# Mutating a minibinder against an anti-sigma factor antagonist

The target is an anti-sigma factor antagonist from Thermomonosporaceae.

Target sequence: MARVEITETCGTLTFPDEVDVSNGEAILEQAMRLLGAGTPALILDLTGCAFCDSNGLNVITRSQVRATELGVPMWVVLPSRGIVRRVSDVAGLQRRVAIAPDVTTAREALAAAAHS

Starting binder sequence: SILKYSEKKVESLSQEQKKELVDFYKKNAYEIYANKFGFDLDKASEDDKEFLDYLTKGAHRQLEYFYEKQKNSDDEEPKEEFKSFLKYLIRLAN

This is the structural model for those sequences.
């Protein structure tokens, strides 16, 4: 299960240490609940995630599809180094979702878009 | 490396054959991914080995999960999920 954090400006899912076939659907359901509840924006935070296989990437891409359908901006937080970033880059994730190196950058991007 | 099934044979496997195929792909996933991505295992960097280990770990978990789910269910969805994943690995290996 991911950790859920809700503010007036966004919902944030902090991914667990590992995401695989055993927990991917549960995390997707959490994202869908935030989107269905009307979050103004969605952050998927993988800062603490050391393992994210195709099931975890599928959670991210399916969340993006739903966020787009609802007009909700979504950011994925991935550190700029490490194996999860390398695998995400190979999979082409950066072509499908907005990626920030940390939560602060993602929040700043969302705030800037709201005031432009 | 000893047992290799075609995609067509996946549709008619016994539970014993399914287990043998799971064990085969768990044993060989590392080499399958190395071949897919063009790595020479004798010369692979530590970063390349980490990448292959990562993919292998994912394949192991998915094989075990899908196998156990279809073994313990009367439903068609788990059976189709398992067969689809096996066919994916067969395509990677070929």

Every structure and binding outcome here comes from prediction, and none has been measured.

## E50R + Y65F

Q: How does the starting binder fare with E50R + Y65F, both in helix 3?

A: It ranks worse, so the start remains the running best. Binder Glu50 originally rests against target Ile83, and binder Tyr65 against target Val21. The mutant reverses a charge and removes a hydroxyl, but it has no reliable modelled placement, and neither mutation can be singled out.

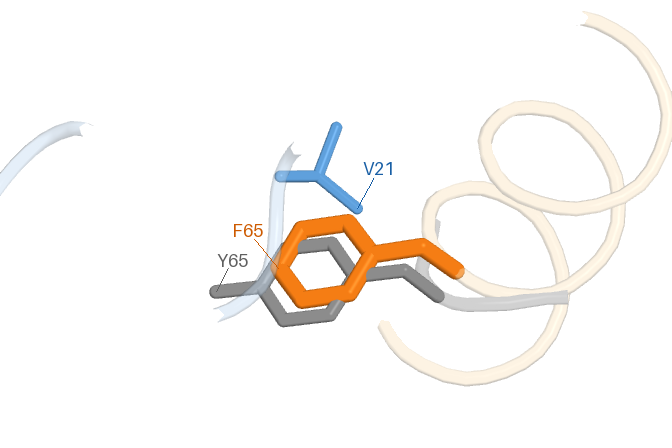
Y65F beside target Val21, with the old side chain gray, the new one orange and target residues blue, as in all the close-ups. In every panel, a dashed line is a polar contact in that particular model; the discussion ignores those that don't recur across predictions.

## F37I

Q: What does F37I do in helix 2?

A: Computed binding goes down, and the mutation is dropped. Binder Phe37 touches target Val90, whereas the mutant cannot be placed with confidence. Isoleucine is also hydrophobic, but its shorter, branched side chain may not reach as far as the ring.

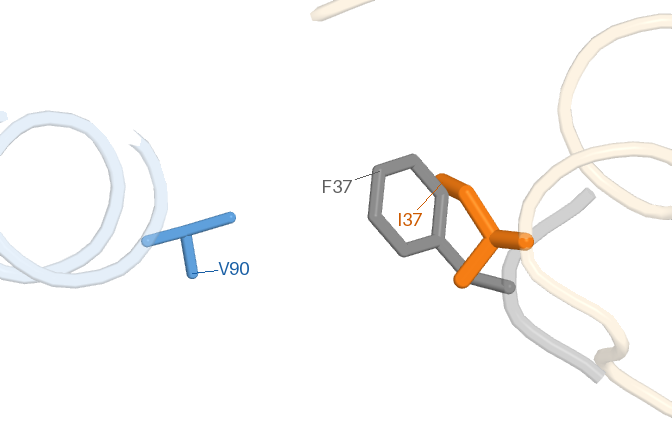
F37I next to target Val90.

## Y54H

Q: How does Y54H, in helix 3, compare with the running best?

A: It ranks far better and becomes the running best. Binder Tyr54 lies against target Phe51, Cys52, Ile83, Val84 and Val87 and hydrogen-bonds to the Cys52 backbone. Histidine keeps that bond and the packing with target Phe51, Ile83 and Val87, while binder Gln62 gains contact with target Val21. The smaller ring may fit more comfortably while still satisfying the backbone.

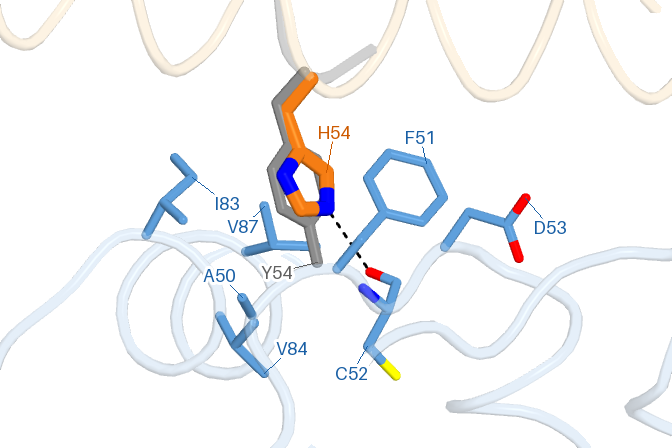
Y54H among target Ala50, Phe51, Cys52, Asp53, Ile83, Val84 and Val87.

## K8E + F66Y

Q: What follows from K8E in helix 1 and F66Y in helix 3?

A: Computed binding is about unchanged, and the pair is not kept. Binder position 8 has no lasting target contact with either charge. At binder position 66, both rings lean on target Val21, so the added hydroxyl brings no evident new interaction.

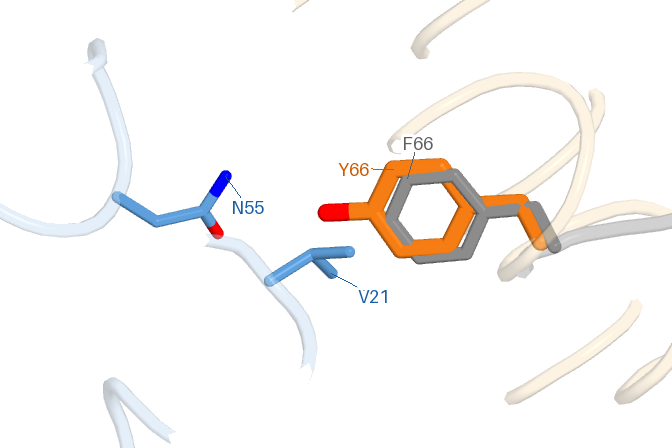
F66Y with target Val21 and Asn55.

## F51W

Q: What is the effect of F51W in the binder's helix 3?

A: It is predicted to impair binding severely and is discarded. Binder Phe51 sits against target Ile83, Arg86, Val87 and Val90, a largely hydrophobic helical surface. The mutant yields no trustworthy complex, perhaps because tryptophan's larger ring system fits that surface poorly.

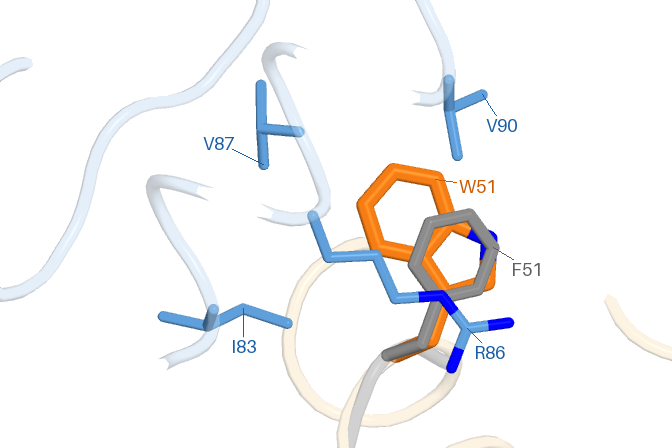
Binder F51W against target Ile83, Arg86, Val87 and Val90.

## H54R

Q: Where does H54R, in helix 3, rank?

A: It ranks far worse, so histidine stays. Binder His54 nestles among target Phe51, Ile83 and Val87 and bonds to the Cys52 backbone. With arginine, the binder's placement is uncertain. A long, charged side chain is probably hard to accommodate in such nonpolar surroundings.

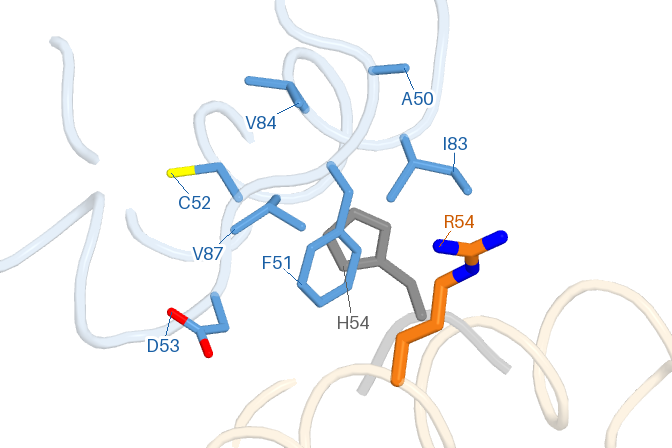
H54R amid target Ala50, Phe51, Cys52, Asp53, Ile83, Val84 and Val87.

## G58M

Q: What happens when G58M adds a side chain to helix 3?

A: Computed binding goes down sharply, and glycine is retained. Binder Gly58 only grazes target Phe51 and Asp53, and no dependable arrangement emerges for methionine. Having no side chain here may be what lets the helix approach the target loop.

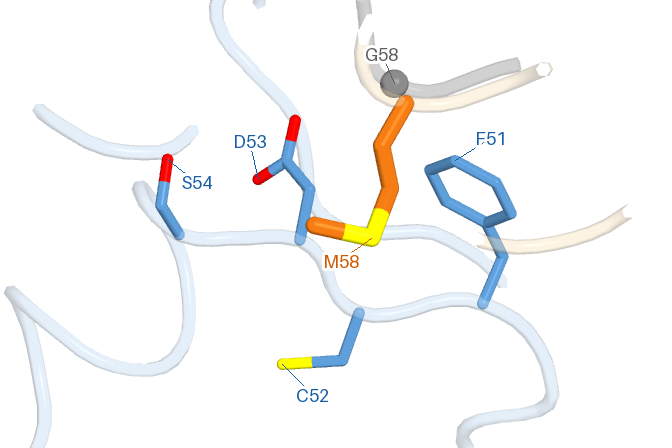
G58M near target Phe51, Cys52, Asp53 and Ser54.

## E50F + R61A

Q: How does the helix 3 pair E50F + R61A fare?

A: The mutant ranks far worse and is set aside. Binder Glu50 touches target Ile83, while binder Arg61 forms salt bridges with target Glu18 and Asp20 and lies against target Phe51. Alanine cannot pair with those acids, a plausible cause, although the mutant has no convincing placement and E50F may contribute.

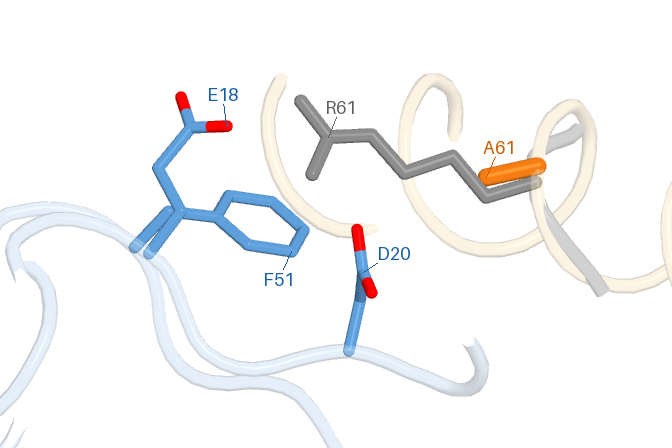
R61A, overlaid on the earlier design's pose, with target Glu18, Asp20 and Phe51.

## F66Y + F82L

Q: What results from F66Y in helix 3 together with F82L in helix 4?

A: Computed binding goes up, and both mutations enter the running best. Binder Tyr66 meets target Val21 as phenylalanine does, and binder position 82 has no persistent target contact before or after. The contacts do not explain the gain. The neutral result of K8E + F66Y hints at a role for Leu82, but neither mutation is tested alone.

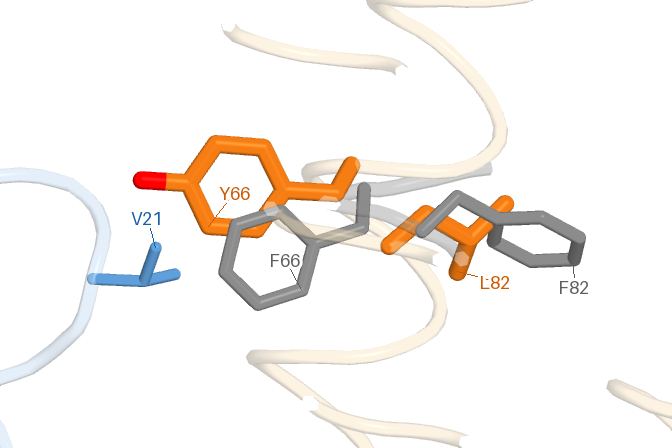
F66Y + F82L, shown with target Val21.

## F51M + Y65F

Q: What does F51M + Y65F do in helix 3?

A: It is predicted to impair binding, so the running best stands. Binder Met51 keeps target Arg86, Val87 and Val90 but loses Ile83. Binder Phe65 still touches target Val21 and adds Ser22. Flexible methionine may cover the target helix less well than a flat ring, though the lost hydroxyl at binder position 65 could also matter.

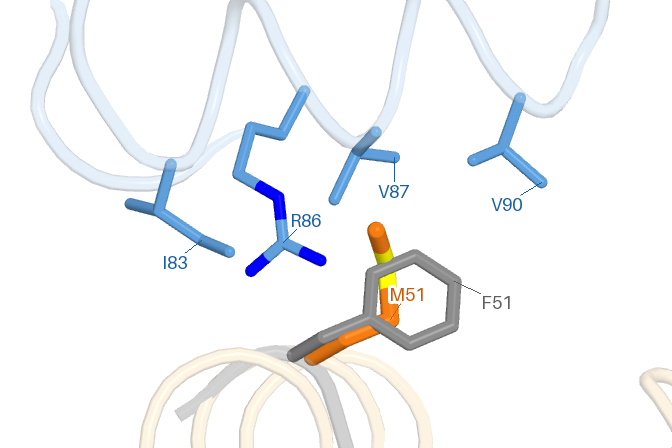
Binder F51M facing target Ile83, Arg86, Val87 and Val90.

## F51V + E77Y

Q: How does a mutant with F51V in helix 3 and E77Y in helix 4 rank?

A: It ranks worse and is not carried forward. Binder Val51 loses the ring's contact with target Ile83. Target Arg86 gives up its bonds to binder Asp47 and Asp48 and pairs with binder Glu50, while binder Phe39 and Tyr65 pick up target Val90 and Ser22, respectively. E77Y removes a negative charge near target Glu25, but any relief from repulsion seems insufficient to offset the other changes.

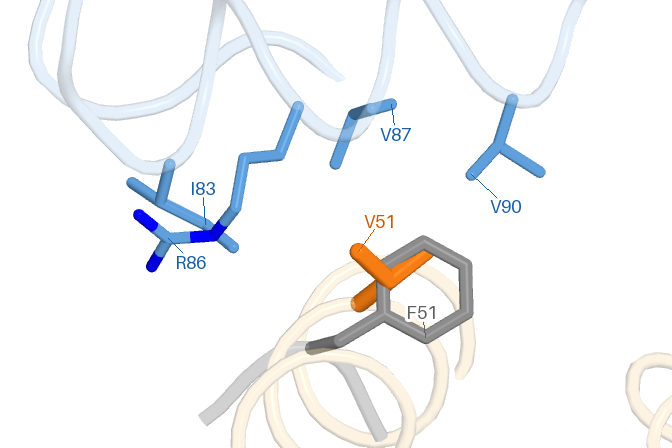
Binder F51V with target Ile83, Arg86, Val87 and Val90.

## K57A + R61A

Q: What comes of placing alanines in helix 3 with K57A + R61A?

A: Computed binding goes down steeply, and both basic residues stay. Binder Lys57 pairs with target Glu18, binder Arg61 pairs with target Glu18 and Asp20, and both rest on target Phe51. The mutant has no credible docked arrangement, probably because alanines supply neither the charge nor the reach for this acidic loop.

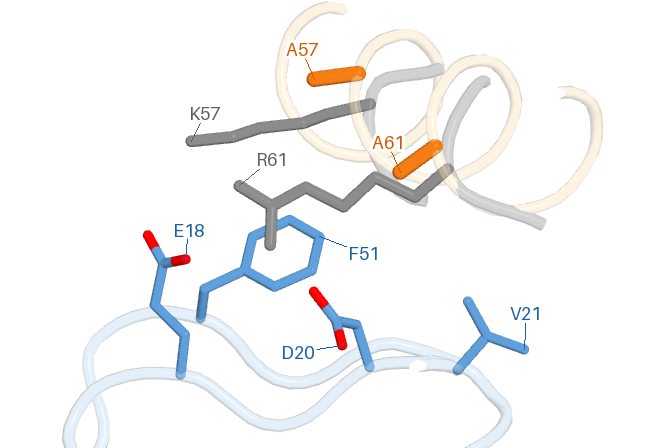
K57A + R61A, superimposed on the earlier design's pose, with target Glu18, Asp20, Val21 and Phe51.

## D48W + R61A

Q: How does D48W + R61A, also in helix 3, compare?

A: It ranks far worse and is dropped. Binder Asp48 normally forms a salt bridge with target Arg86, as binder Arg61 does with target Glu18 and Asp20. Neither replacement is charged, which may explain why the mutant cannot be reliably positioned. Their separate effects are unknown.

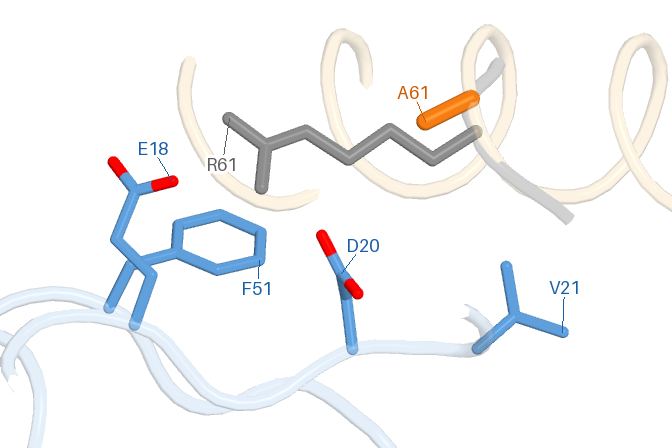
R61A, laid over the earlier design's pose, with target Glu18, Asp20, Val21 and Phe51.

## D48E + F51W

Q: What happens when D48E + F51W enlarges side chains in helix 3?

A: The pair is predicted to impair binding greatly and is not kept. Binder Glu48 loses the salt bridge to target Arg86, which turns to binder Glu50, and binder Trp51 holds only target Val87 and Val90. Binder Phe37 and Asp47 lose their contacts too, although binder Tyr65 gains target Ser22. Given its earlier result alone, tryptophan is a likely contributor.

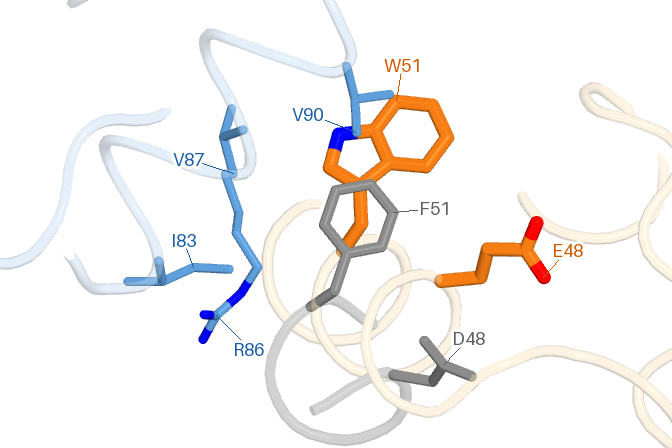
Binder D48E + F51W beside target Ile83, Arg86, Val87 and Val90.

## F39D + F51I

Q: What is the outcome of F39D in a loop with F51I in helix 3?

A: The mutant ranks far worse, leaving the running best in place. Binder Phe39 just brushes target Arg86, and Asp39 makes no stable contact. Binder Ile51 keeps target Arg86 and Val87 but loses Ile83 and Val90. Target Arg86 trades its usual bonds for salt bridges with binder Asp47 and Glu50, and the latter leaves target Ile83. Poorer hydrophobic coverage may outweigh the new charge pairs.

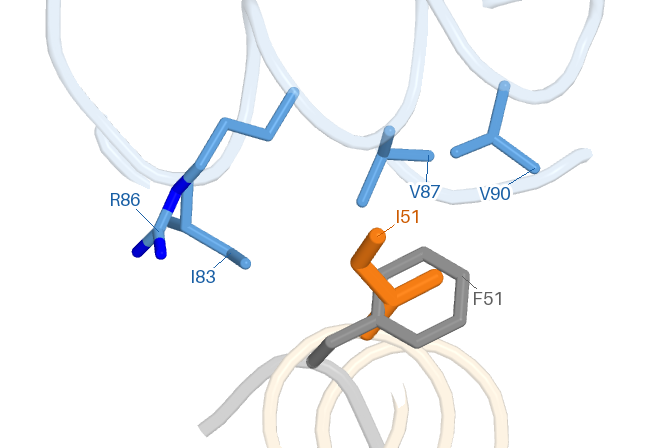
Binder F51I alongside target Ile83, Arg86, Val87 and Val90.

## K27E + Q62N

Q: What do K27E in helix 2 and Q62N in helix 3 do together?

A: They are predicted to improve binding, and this mutant becomes the running best. Binder Asn62 keeps glutamine's hydrogen bond to target Asn55 but no longer touches target Val21. Binder position 27 has no regular target contact in either form. A shorter amide or the altered overall charge might help, but the contacts leave the cause open.

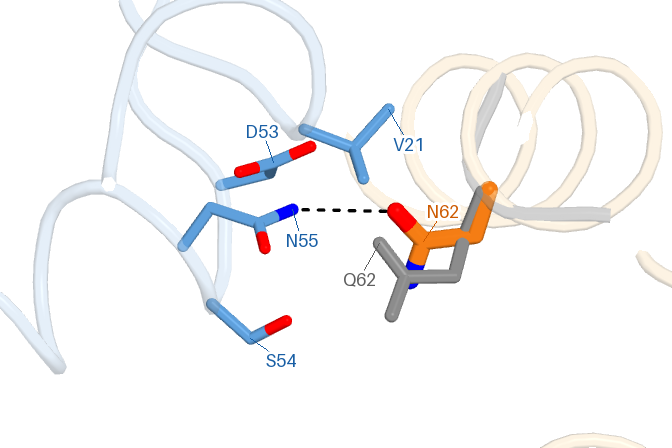
Q62N with target Val21, Asp53, Ser54 and Asn55.

## D48S + R61Q

Q: How do the neutral polar residues of D48S + R61Q fare in helix 3?

A: Computed binding goes down a long way, and neither is adopted. The salt bridges from binder Asp48 to target Arg86 and from binder Arg61 to target Glu18 and Asp20 are no longer possible, and the modelled complex is unreliable. Hydrogen-bonding ability apparently cannot replace charge at one or both positions.

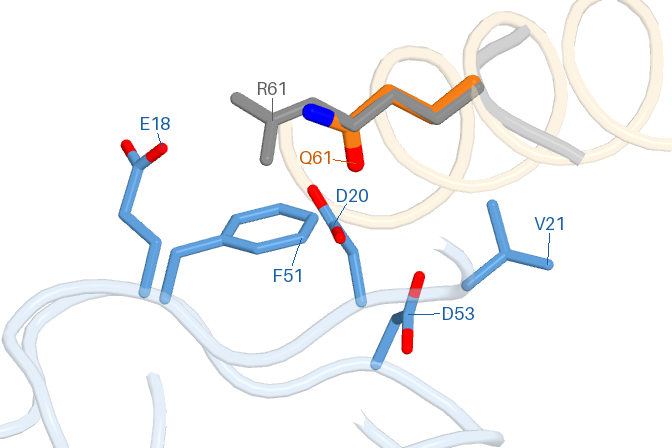
R61Q, placed on the earlier design's pose, with target Glu18, Asp20, Val21, Phe51 and Asp53.

## Y66S

Q: Where does Y66S, in helix 3, rank?

A: It ranks worse, so tyrosine stays. Binder Tyr66 covers target Val21, whereas serine makes no sustained contact. Binder Asn62 now touches that valine, but a small amide is probably a poor substitute for an aromatic ring.

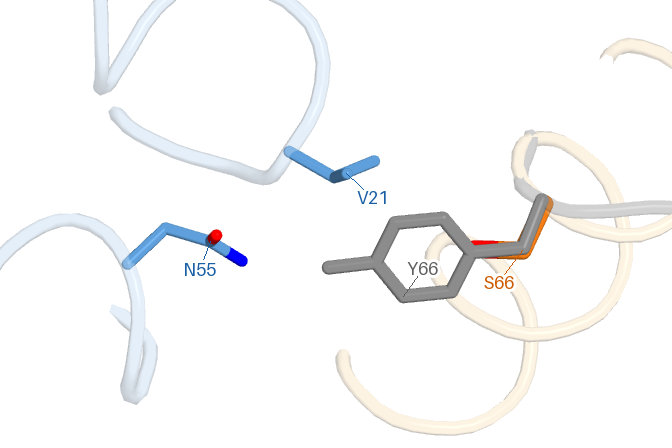
Y66S near target Val21 and Asn55.

## The overall best design

The best design carries K27E + Y54H + Q62N + F66Y + F82L. It ranks far better than the start, and its interface is predicted with confidence.

Final binder sequence: SILKYSEKKVESLSQEQKKELVDFYKENAYEIYANKFGFDLDKASEDDKEFLDHLTKGAHRNLEYYYEKQKNSDDEEPKEELKSFLKYLIRLAN

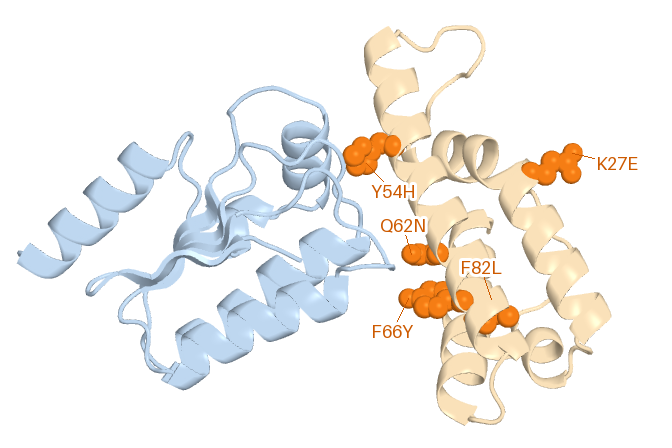
The whole final complex, with the target pale blue, the binder pale orange and side chains that differ from the start as orange spheres.

## What this target wants from a binder

The predictions favor an interface carried mainly by the binder's helix 3. The clearest gain comes from histidine at binder position 54, a compact ring that fits among target Phe51, Ile83 and Val87 and bonds to the Cys52 backbone. Binder Phe51 spans the target helix from Ile83 to Val90, supported by binder Phe37. Binder Tyr65 and Tyr66 supply aromatic cover for target Val21, and an amide at binder position 62 bonds to target Asn55.

Complementary charges flank this core: binder Asp48 faces target Arg86, and binder Lys57 and Arg61 face the target's acidic loop at Glu18 and Asp20. Every mutant lacking Arg61 ranks far worse, though each carries another mutation too.

In the binder, the predictions argue against removing those charges, and against isoleucine at 37, tryptophan at 51, arginine at 54, methionine in place of Gly58 and serine at 66. Nonaromatic residues at binder position 51 also look unfavorable, although they are tested only alongside other mutations.